# Side-chain substitutions in a nanobody designed against a PLAT repeat-containing protein

Target, a PLAT repeat-containing protein from *Thiorhodococcus drewsii* (possibly a single domain): MRLSPQQEINPSPFPLNVSQVQVPNGKYVKTGANVWSEYDASGKPTYKFRETNRDAWSVYLNDPSRNVQLQLDLHRKWVSYGEDGGPKRDLYRITSAKG

Starting binder, a 120-residue nanobody: QVQLQESGGGLVQPGGSLRLSCAASGSISSILSMGWYRQAPGKQREQVATIYRGGSTRYADSVKGRFTISRDNAKNTVYLQMNSLKPEDTAVYYCNALYLSRGQQLDKSWGQGTQVTVSS

Predicted complex (target, then binder):
Amino acid sequence: MRLSPQQEINPSPFPLNVSQVQVPNGKYVKTGANVWSEYDASGKPTYKFRETNRDAWSVYLNDPSRNVQLQLDLHRKWVSYGEDGGPKRDLYRITSAKG
Amino acid sequence: QVQLQESGGGLVQPGGSLRLSCAASGSISSILSMGWYRQAPGKQREQVATIYRGGSTRYADSVKGRFTISRDNAKNTVYLQMNSLKPEDTAVYYCNALYLSRGQQLDKSWGQGTQVTVSS
């Protein structure tokens, strides 16, 4: 697969500047200041999340309509999910990410 | 899609017990967790109890030691055993399920709710 010019010259994104995270069945894209949108594999938008925080390892998202929390863990390469402040569990492998 | 049907609500005196049931149907093999929320008039909906696919559980502090969530996998049903009921437990109780949709996205289904009223 041919890389885009931006991907060929850019370093791997760090959590502090990441704006897109790819998983096998879709992606998560920062579409506003604290807004991320989820897309399925066909490119259809599904859910929106509020970014609540990020650190050196991860971006943290919340969808209050479902009380679902996500951690986009760029260090471990997992998207993990939790509910209502409960424990998080790994859900999707992160296949790529970009800033 | 996952459909949920609650039953078992009703009127009970303080100190009494009720058992709620929630039967799941549809795409049930993709369920990651099932649980119960409640909403009293004028209050926000709050988590009560959750059981995860692996069998671990989580409870709100206000119900620990009094309520027990359990699952019958053969019937695709979760139960909420509510003991030592208090007037403060009066609410509509909603079953929920978190599951993976056909596109492997997280999705959440809710039941229609069942009323629990604790009063003398």
């Amino acid at each position: 697969m041919r890389l885009s010019p931006q991907q060929e010259i850019n370093p791997s994104p760090f959590p502090l500047n990441v704006s897109q995270v790819q998983v096998p069945n879709g992606k998560y894209v920062k579409t506003g200041a604290n807004v991320w949108s989820e897309y399925d594999a066909s490119g259809k938008p599904t859910y929106k999340f509020r970014e609540t925080n990020r650190d050196a390892w991860s971006v943290y998202l919340n969808d209050p309509s479902r009380n679902v929390q996500l951690q986009l863990d760029l260090h471990r390469k997992w998207v993990s999910y939790g509910e209502d402040g409960g424990p998080k569990r790994d859900l999707y492998r992160i296949t790529s990410a970009k800033g | 899609q996952v459909q949920l049907q609650e039953s078992g609500g009703g009127l009970v005196q303080p100190g009494g017990s009720l058992r709620l049931s929630c039967a799941a149907s549809g795409s049930i093999s993709s369920i990651l967790s099932m649980g119960w929320y409640r909403q009293a008039p004028g209050k926000q909906r709050e988590q009560v109890a959750t059981i995860y696919r692996g069998g671990s559980t989580r409870y709100a502090d206000s119900v620990k030691g009094r309520f027990t969530i359990s699952r019958d996998n053969a019937k695709n049903t979760v139960y909420l055993q509510m003991n030592s009921l208090k007037p403060e437990d009066t609410a509509v109780y909603y079953c929920n399920a978190l599951y993976l949709s056909r596109g492997q996205q997280l999705d959440k289904s809710w039941g229609q709710g069942t009323q629990v009223t604790v009063s003398s």

The target site combines strand residues, including Y47, V68, Y81, L91 and Y92, with polar loop residues such as N25, R66 and E83. The binder meets it with all three CDR loops and part of the framework. Numbering is sequential along each chain, without an antibody scheme.

All structures and binding effects here are computed, and none is measured. Each mutant is built on and compared with the baseline, the best design up to that point.

## The surface around target Y81 and E83

The first mutant combines S to N at position 33 with K to Y at position 108. Its affinity is estimated to be far lower than the baseline's. Binder S33 hydrogen-bonds to target E83, while binder K108 forms a salt bridge with E83 and a hydrogen bond to the target R66 backbone. Tyrosine cannot supply the charge, a plausible cause, but the mutant has no reliable pose in which to check this.

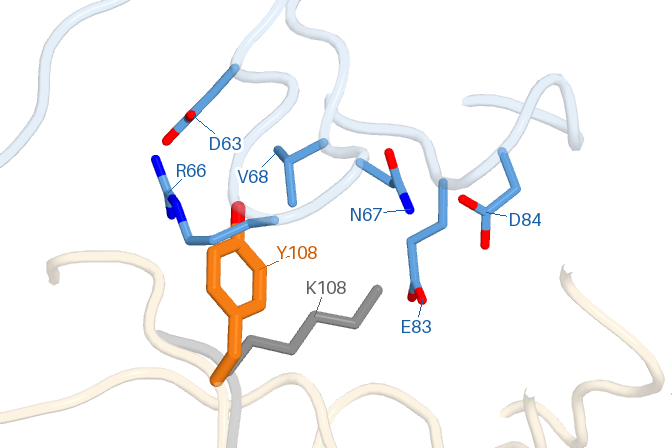
K to Y at position 108, overlaid on the earlier pose near target R66 and E83, with the old side chain gray, the new one orange and target residues blue. In every panel, a dashed line is a polar contact in that particular model; some don't hold up in repeat predictions, and the text doesn't count them.

With Y to R at position 52, G to A at position 103 and L to F at position 106, predicted affinity falls sharply. In the baseline, binder Y52 rests against target R89, G103 grazes target N25, and L106 lies against target Y81 and L91. Charge repulsion at 52 or crowding at 106 could be responsible, though the mutant's placement is uncertain.

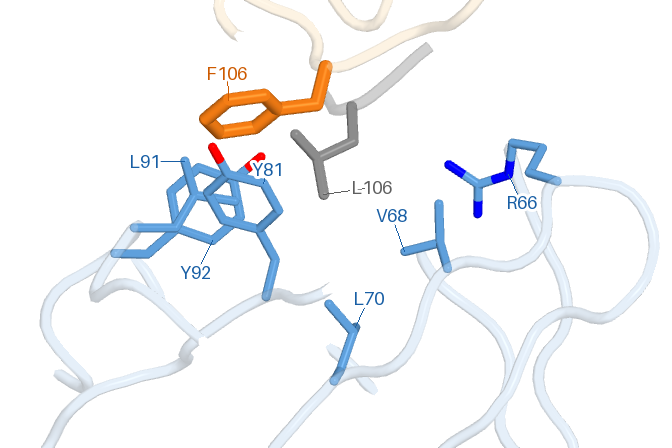
L to F at position 106, overlaid on the earlier pose near target Y81 and L91.

S to A at position 56 with L to Y at position 106 amounts to a large downgrade in predicted binding. Alanine removes the hydroxyl that bonds to target R89, and tyrosine brings a ring to the leucine's place beside target Y81 and L91. No dependable complex emerges, and either change could matter.

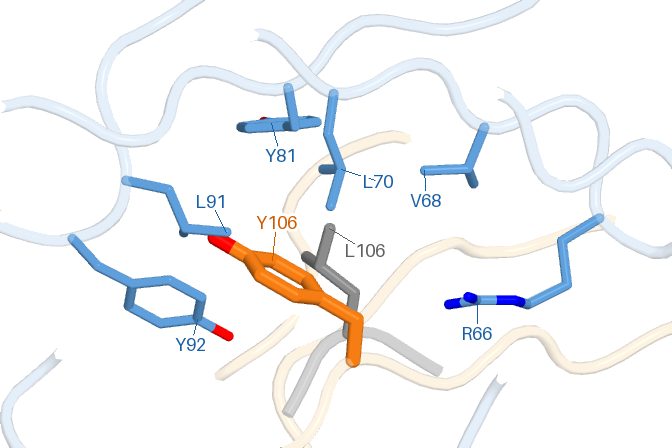
L to Y at position 106, overlaid on the earlier pose near target V68, Y81 and L91.

If L to V at position 32 and D to I at position 107 are made, the binder is expected to bind much worse. Valine shortens a side chain that reaches target Y81, and isoleucine cannot keep the aspartate's hydrogen bond to target Y47. The model does not settle on a binding mode, leaving the cause open.

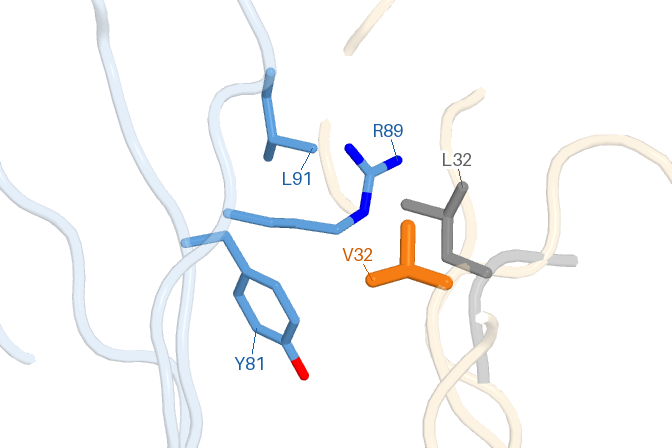
L to V at position 32, with target Y81, R89 and L91.

## CDR2 and the CDR3 segment near target N25

Judged against the baseline, R to Y at position 53 gives a looser predicted hold. Binder R53 has no persistent contact with the target, and the mutant cannot be placed reliably, so contacts do not explain the loss.

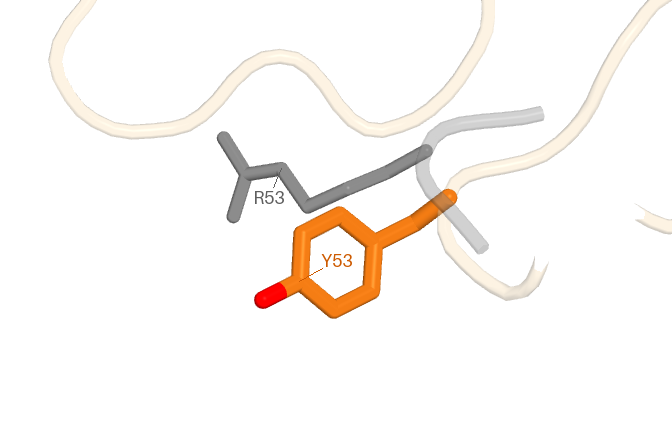
R to Y at position 53, with no target residue close enough to draw.

Taken together, R to K at position 58 and G to R at position 103 appear to favor binding in the model. Binder K58 keeps the hydrogen bond to the target D84 backbone and leans on D84 instead of G86. Binder R103, like the glycine, only brushes target N25, while framework Y37 gains a hydrogen bond to target N67. Neither substitution can be credited alone, and both enter the baseline.

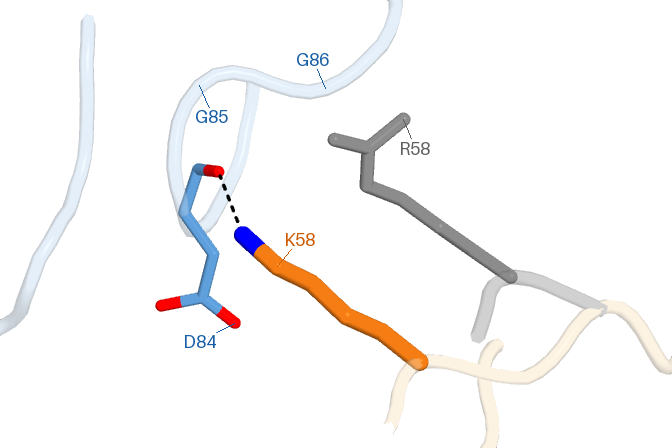
R to K at position 58, with target D84, G85 and G86.

The mutant with S to L at position 33, T to D at position 50 and Q to W at position 105 has a much lower estimated affinity. Leucine cannot hydrogen-bond to target E83, aspartate puts negative charge near target D84, and tryptophan adds bulk where glutamine skims target N25, T46 and Y92. Without a trustworthy pose, these remain only candidate causes.

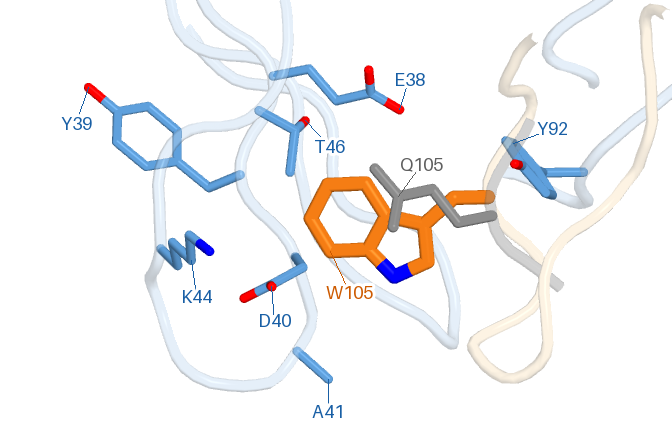
Q to W at position 105, overlaid on the earlier pose near target E38, D40, T46 and Y92.

With Y to W at position 52, predicted affinity falls. In this baseline, binder Y52 lies against target E83 and hydrogen-bonds to D84. Tryptophan bonds to E83 instead and extends over target G86 and P87. The broader contact evidently brings no net benefit in this setting.

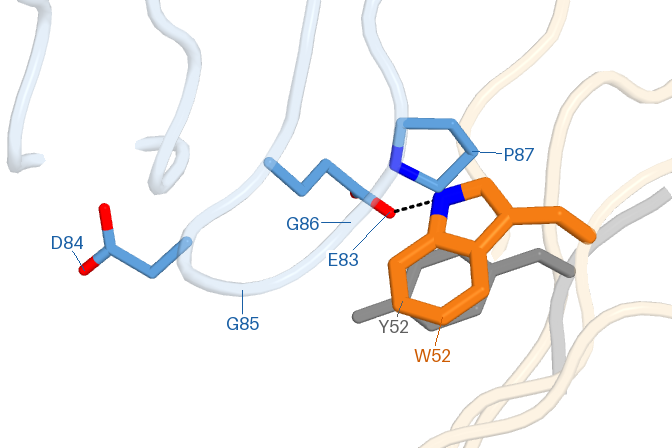
Y to W at position 52, with target E83, D84, G86 and P87.

Q to I at position 105 is an upgrade to predicted binding. Where glutamine makes only glancing contact, isoleucine nestles against target E38, D40, T46 and Y47. Binder R103 also gains a salt bridge with target D40, although binder L106 loses a backbone hydrogen bond to target Y92. The compact, branched side chain probably fits the threonine, the tyrosine ring and the carbon stems of the acids. I105 is carried forward.

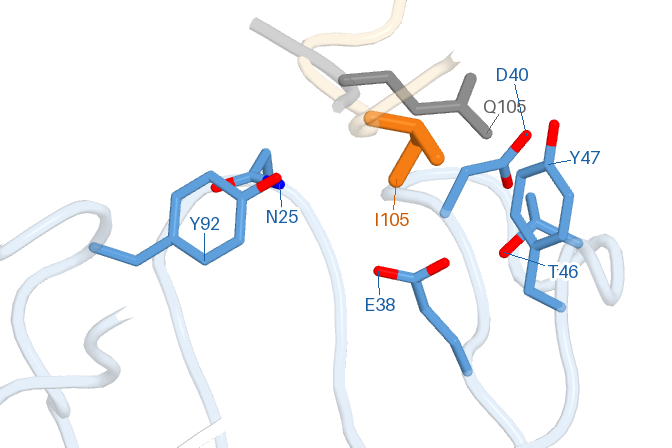
Q to I at position 105, with target E38, D40, T46 and Y47.

## The hydrophobic strands and the flanking loops

If L to F at position 100 and L to I at position 106 are made, binding is expected to be far worse. Both binder leucines contact target L91, and L106 also meets Y81. The replacements remain hydrophobic, which suggests that shape matters, but no credible pose shows how.

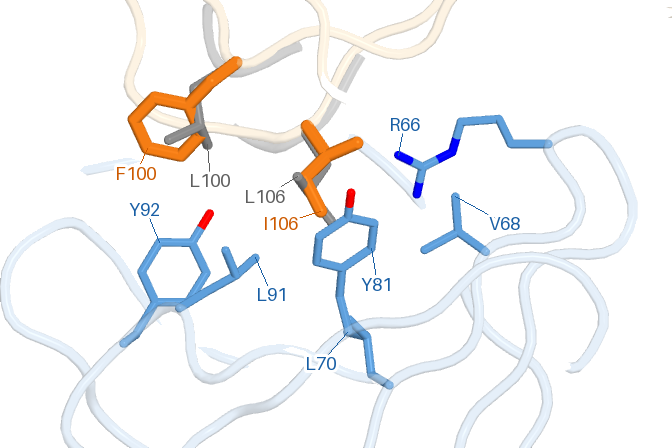
L to I at position 106 and L to F at position 100, with target Y81, L91 and Y92.

Relative to the baseline, K to R at position 58 with K to R at position 108 gives a firmer predicted hold. The restored binder R58 hydrogen-bonds to the target D84 backbone. Binder R108 keeps the salt bridge with target E83 and bonds to the backbones of both R66 and N67, as suits arginine's multiple donors. Binder L106 gains contact with target V68, while L98 leaves target E83. Both arginines are kept, their separate contributions unresolved.

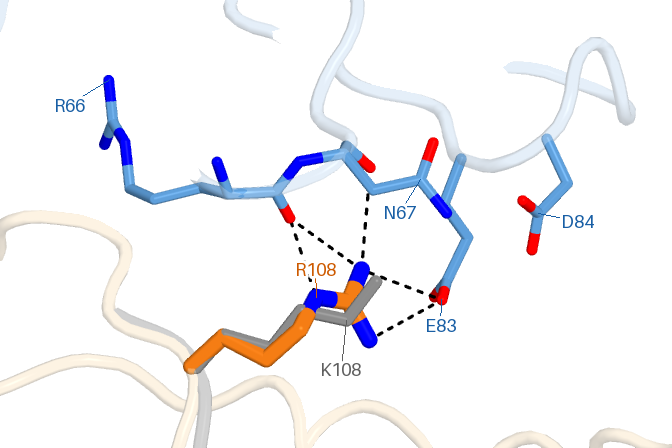
K to R at position 108, with target R66, N67 and E83.

As a pair, S to A at position 33 and L to F at position 98 appear to disfavor binding in the model. Binder A33 loses the hydrogen bond to target E83, while F98 contacts target Y81 as leucine did. Binder Y37 switches from target D84 to E83 and S56 bonds to target R89, but binder Q47 and Y52 lose contacts. The missing hydroxyl may contribute to the decline.

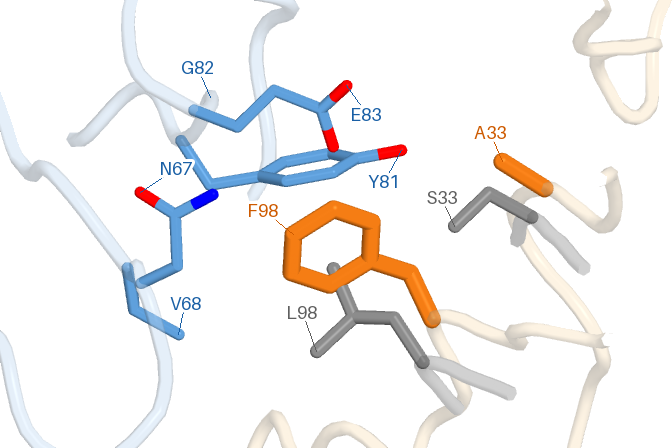
L to F at position 98 and S to A at position 33, with target V68, Y81 and E83.

Affinity is estimated to be far below the baseline's for D to T at position 107 with R to Y at position 108. Binder D107 had bonded to target Y47, and R108 to target R66, N67 and E83. The new complex is poorly defined. Both mutants with tyrosine at 108 fare badly, consistent with a need for positive charge, though neither isolates it.

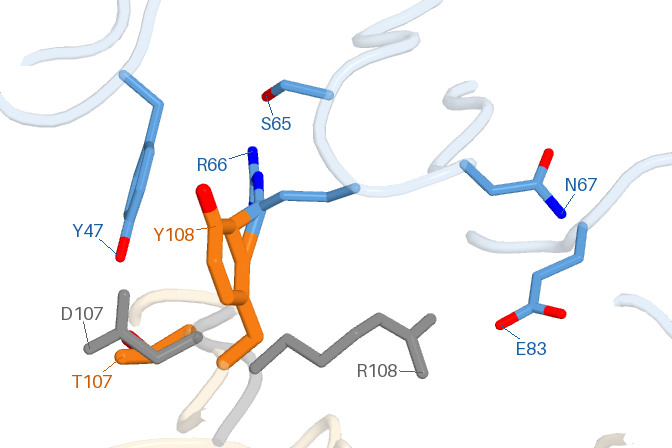
R to Y at position 108 and D to T at position 107, with target Y47, R66 and E83.

With Y to W at position 52 and D to G at position 107, predicted affinity stays about where it was. Binder W52 hydrogen-bonds to target E83 and spreads its contact to Y81 and R89, and S56 bonds to target R89. Binder G107 gives up the bond to target Y47, and L106 loses touch with target Y81. Gains and losses may cancel, and the baseline is unchanged.

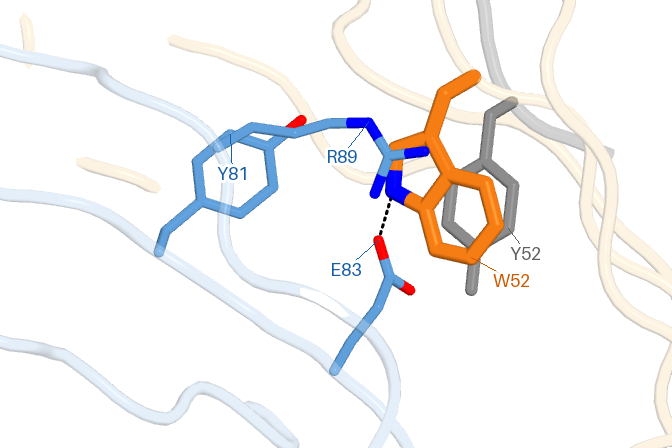
Y to W at position 52, with target Y81, E83 and R89.

L to I at position 32 with S to D at position 56 counts as a downgrade to predicted binding. Binder I32 still meets target Y81, and D56 turns a marginal contact with target R89 into a salt bridge. These contacts do not account for the decline, but they show that a new charge pair need not improve a design.

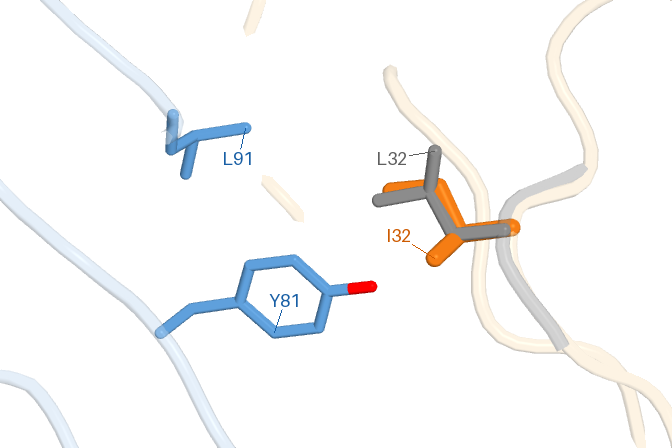
L to I at position 32, with target Y81 and L91.

If Y to W at position 52, L to F at position 98 and D to G at position 107 are combined, the binder is expected to bind better. Binder W52 moves from target E83 to P87 and R89, F98 reaches target V68 as well as Y81, and G107 trades the target Y47 bond for faint contact with R66. Binder S56 bonds to target R89, R58 shifts from target D84 toward P87, and L106 regains its backbone bond to target Y92. Framework Y37 and Q47 lose contacts with target N67 and D84, respectively.

Only F98 distinguishes this mutant from the neutral W52 and G107 pair, so it earns the credit in this background, perhaps by covering more hydrophobic surface. All three substitutions join the baseline.

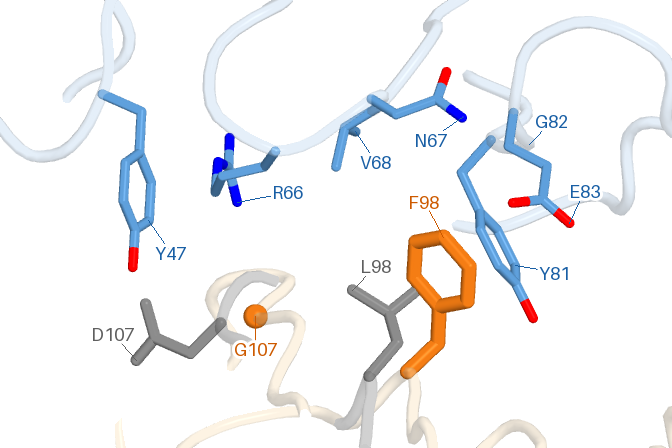
L to F at position 98 and D to G at position 107, with target Y47, R66, V68 and Y81.

Compared with the baseline, R to L at position 58 with L to W at position 106 gives a far looser predicted hold. Leucine cannot reproduce binder R58's hydrogen bond to the target G85 backbone, and tryptophan may be too large for the space beside target Y81 and L91. The prediction offers no reliable arrangement to confirm either idea.

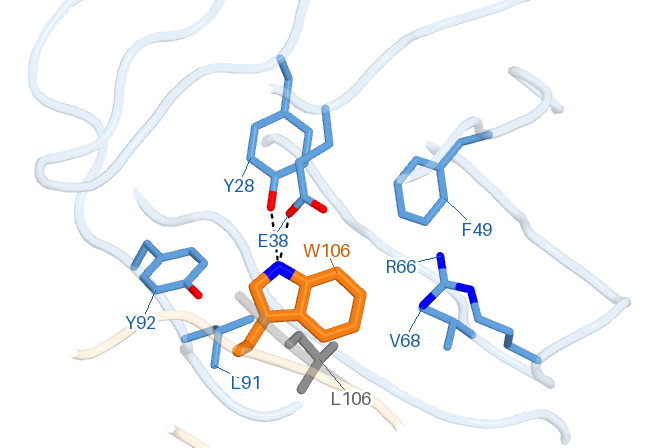
L to W at position 106, with target V68, L91 and Y92.

Taken on its own, L to V at position 100 appears to disfavor binding strongly in the model. Binder L100 lies against target Y92, whereas valine hardly reaches L91 or Y92. New hydrogen bonds from binder R58 to the target E83 backbone and from binder R103 to target S42 do not compensate. Leucine's extra length is probably needed here.

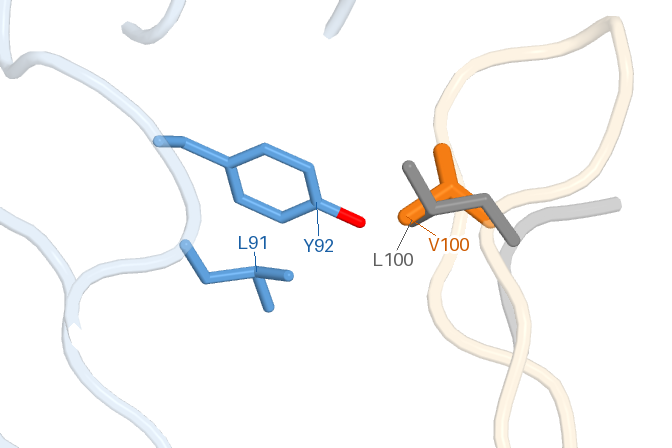
L to V at position 100, with target L91 and Y92.

## The complete interface

The best design carries W52, F98, R103, I105, G107 and R108. It has a confidently modelled interface and is predicted to bind far better than the starting binder.

Final sequence: QVQLQESGGGLVQPGGSLRLSCAASGSISSILSMGWYRQAPGKQREQVATIWRGGSTRYADSVKGRFTISRDNAKNTVYLQMNSLKPEDTAVYYCNAFYLSRRQILGRSWGQGTQVTVSS

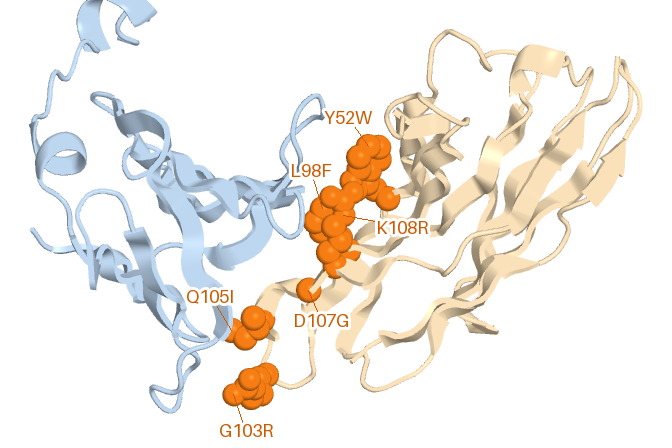
The final complex, with the target pale blue, the binder pale orange and side chains that differ from the start as orange spheres.

The predictions favor closely fitted hydrophobic side chains over target V68, Y81, L91 and Y92, supplied by binder L32, F98, L100 and L106. They also favor isoleucine at binder position 105, against target T46 and Y47. Around this core, the favored design pairs binder R108 with target E83 and the R66–N67 backbone, and binder R103 with target D40, despite the nearby like charge of target K44. Binder Y37, S56 and R58 add hydrogen bonds to target E83, R89 and the G85 backbone, respectively. Tryptophan at binder position 52 and glycine at 107 are supported only in combination with F98.

The clearest change to avoid is shortening binder L100. The predictions also argue against tyrosine at binder position 53 and, less directly because other substitutions accompany them, against replacing L32, S33 or L106 or removing the positive charge at 108.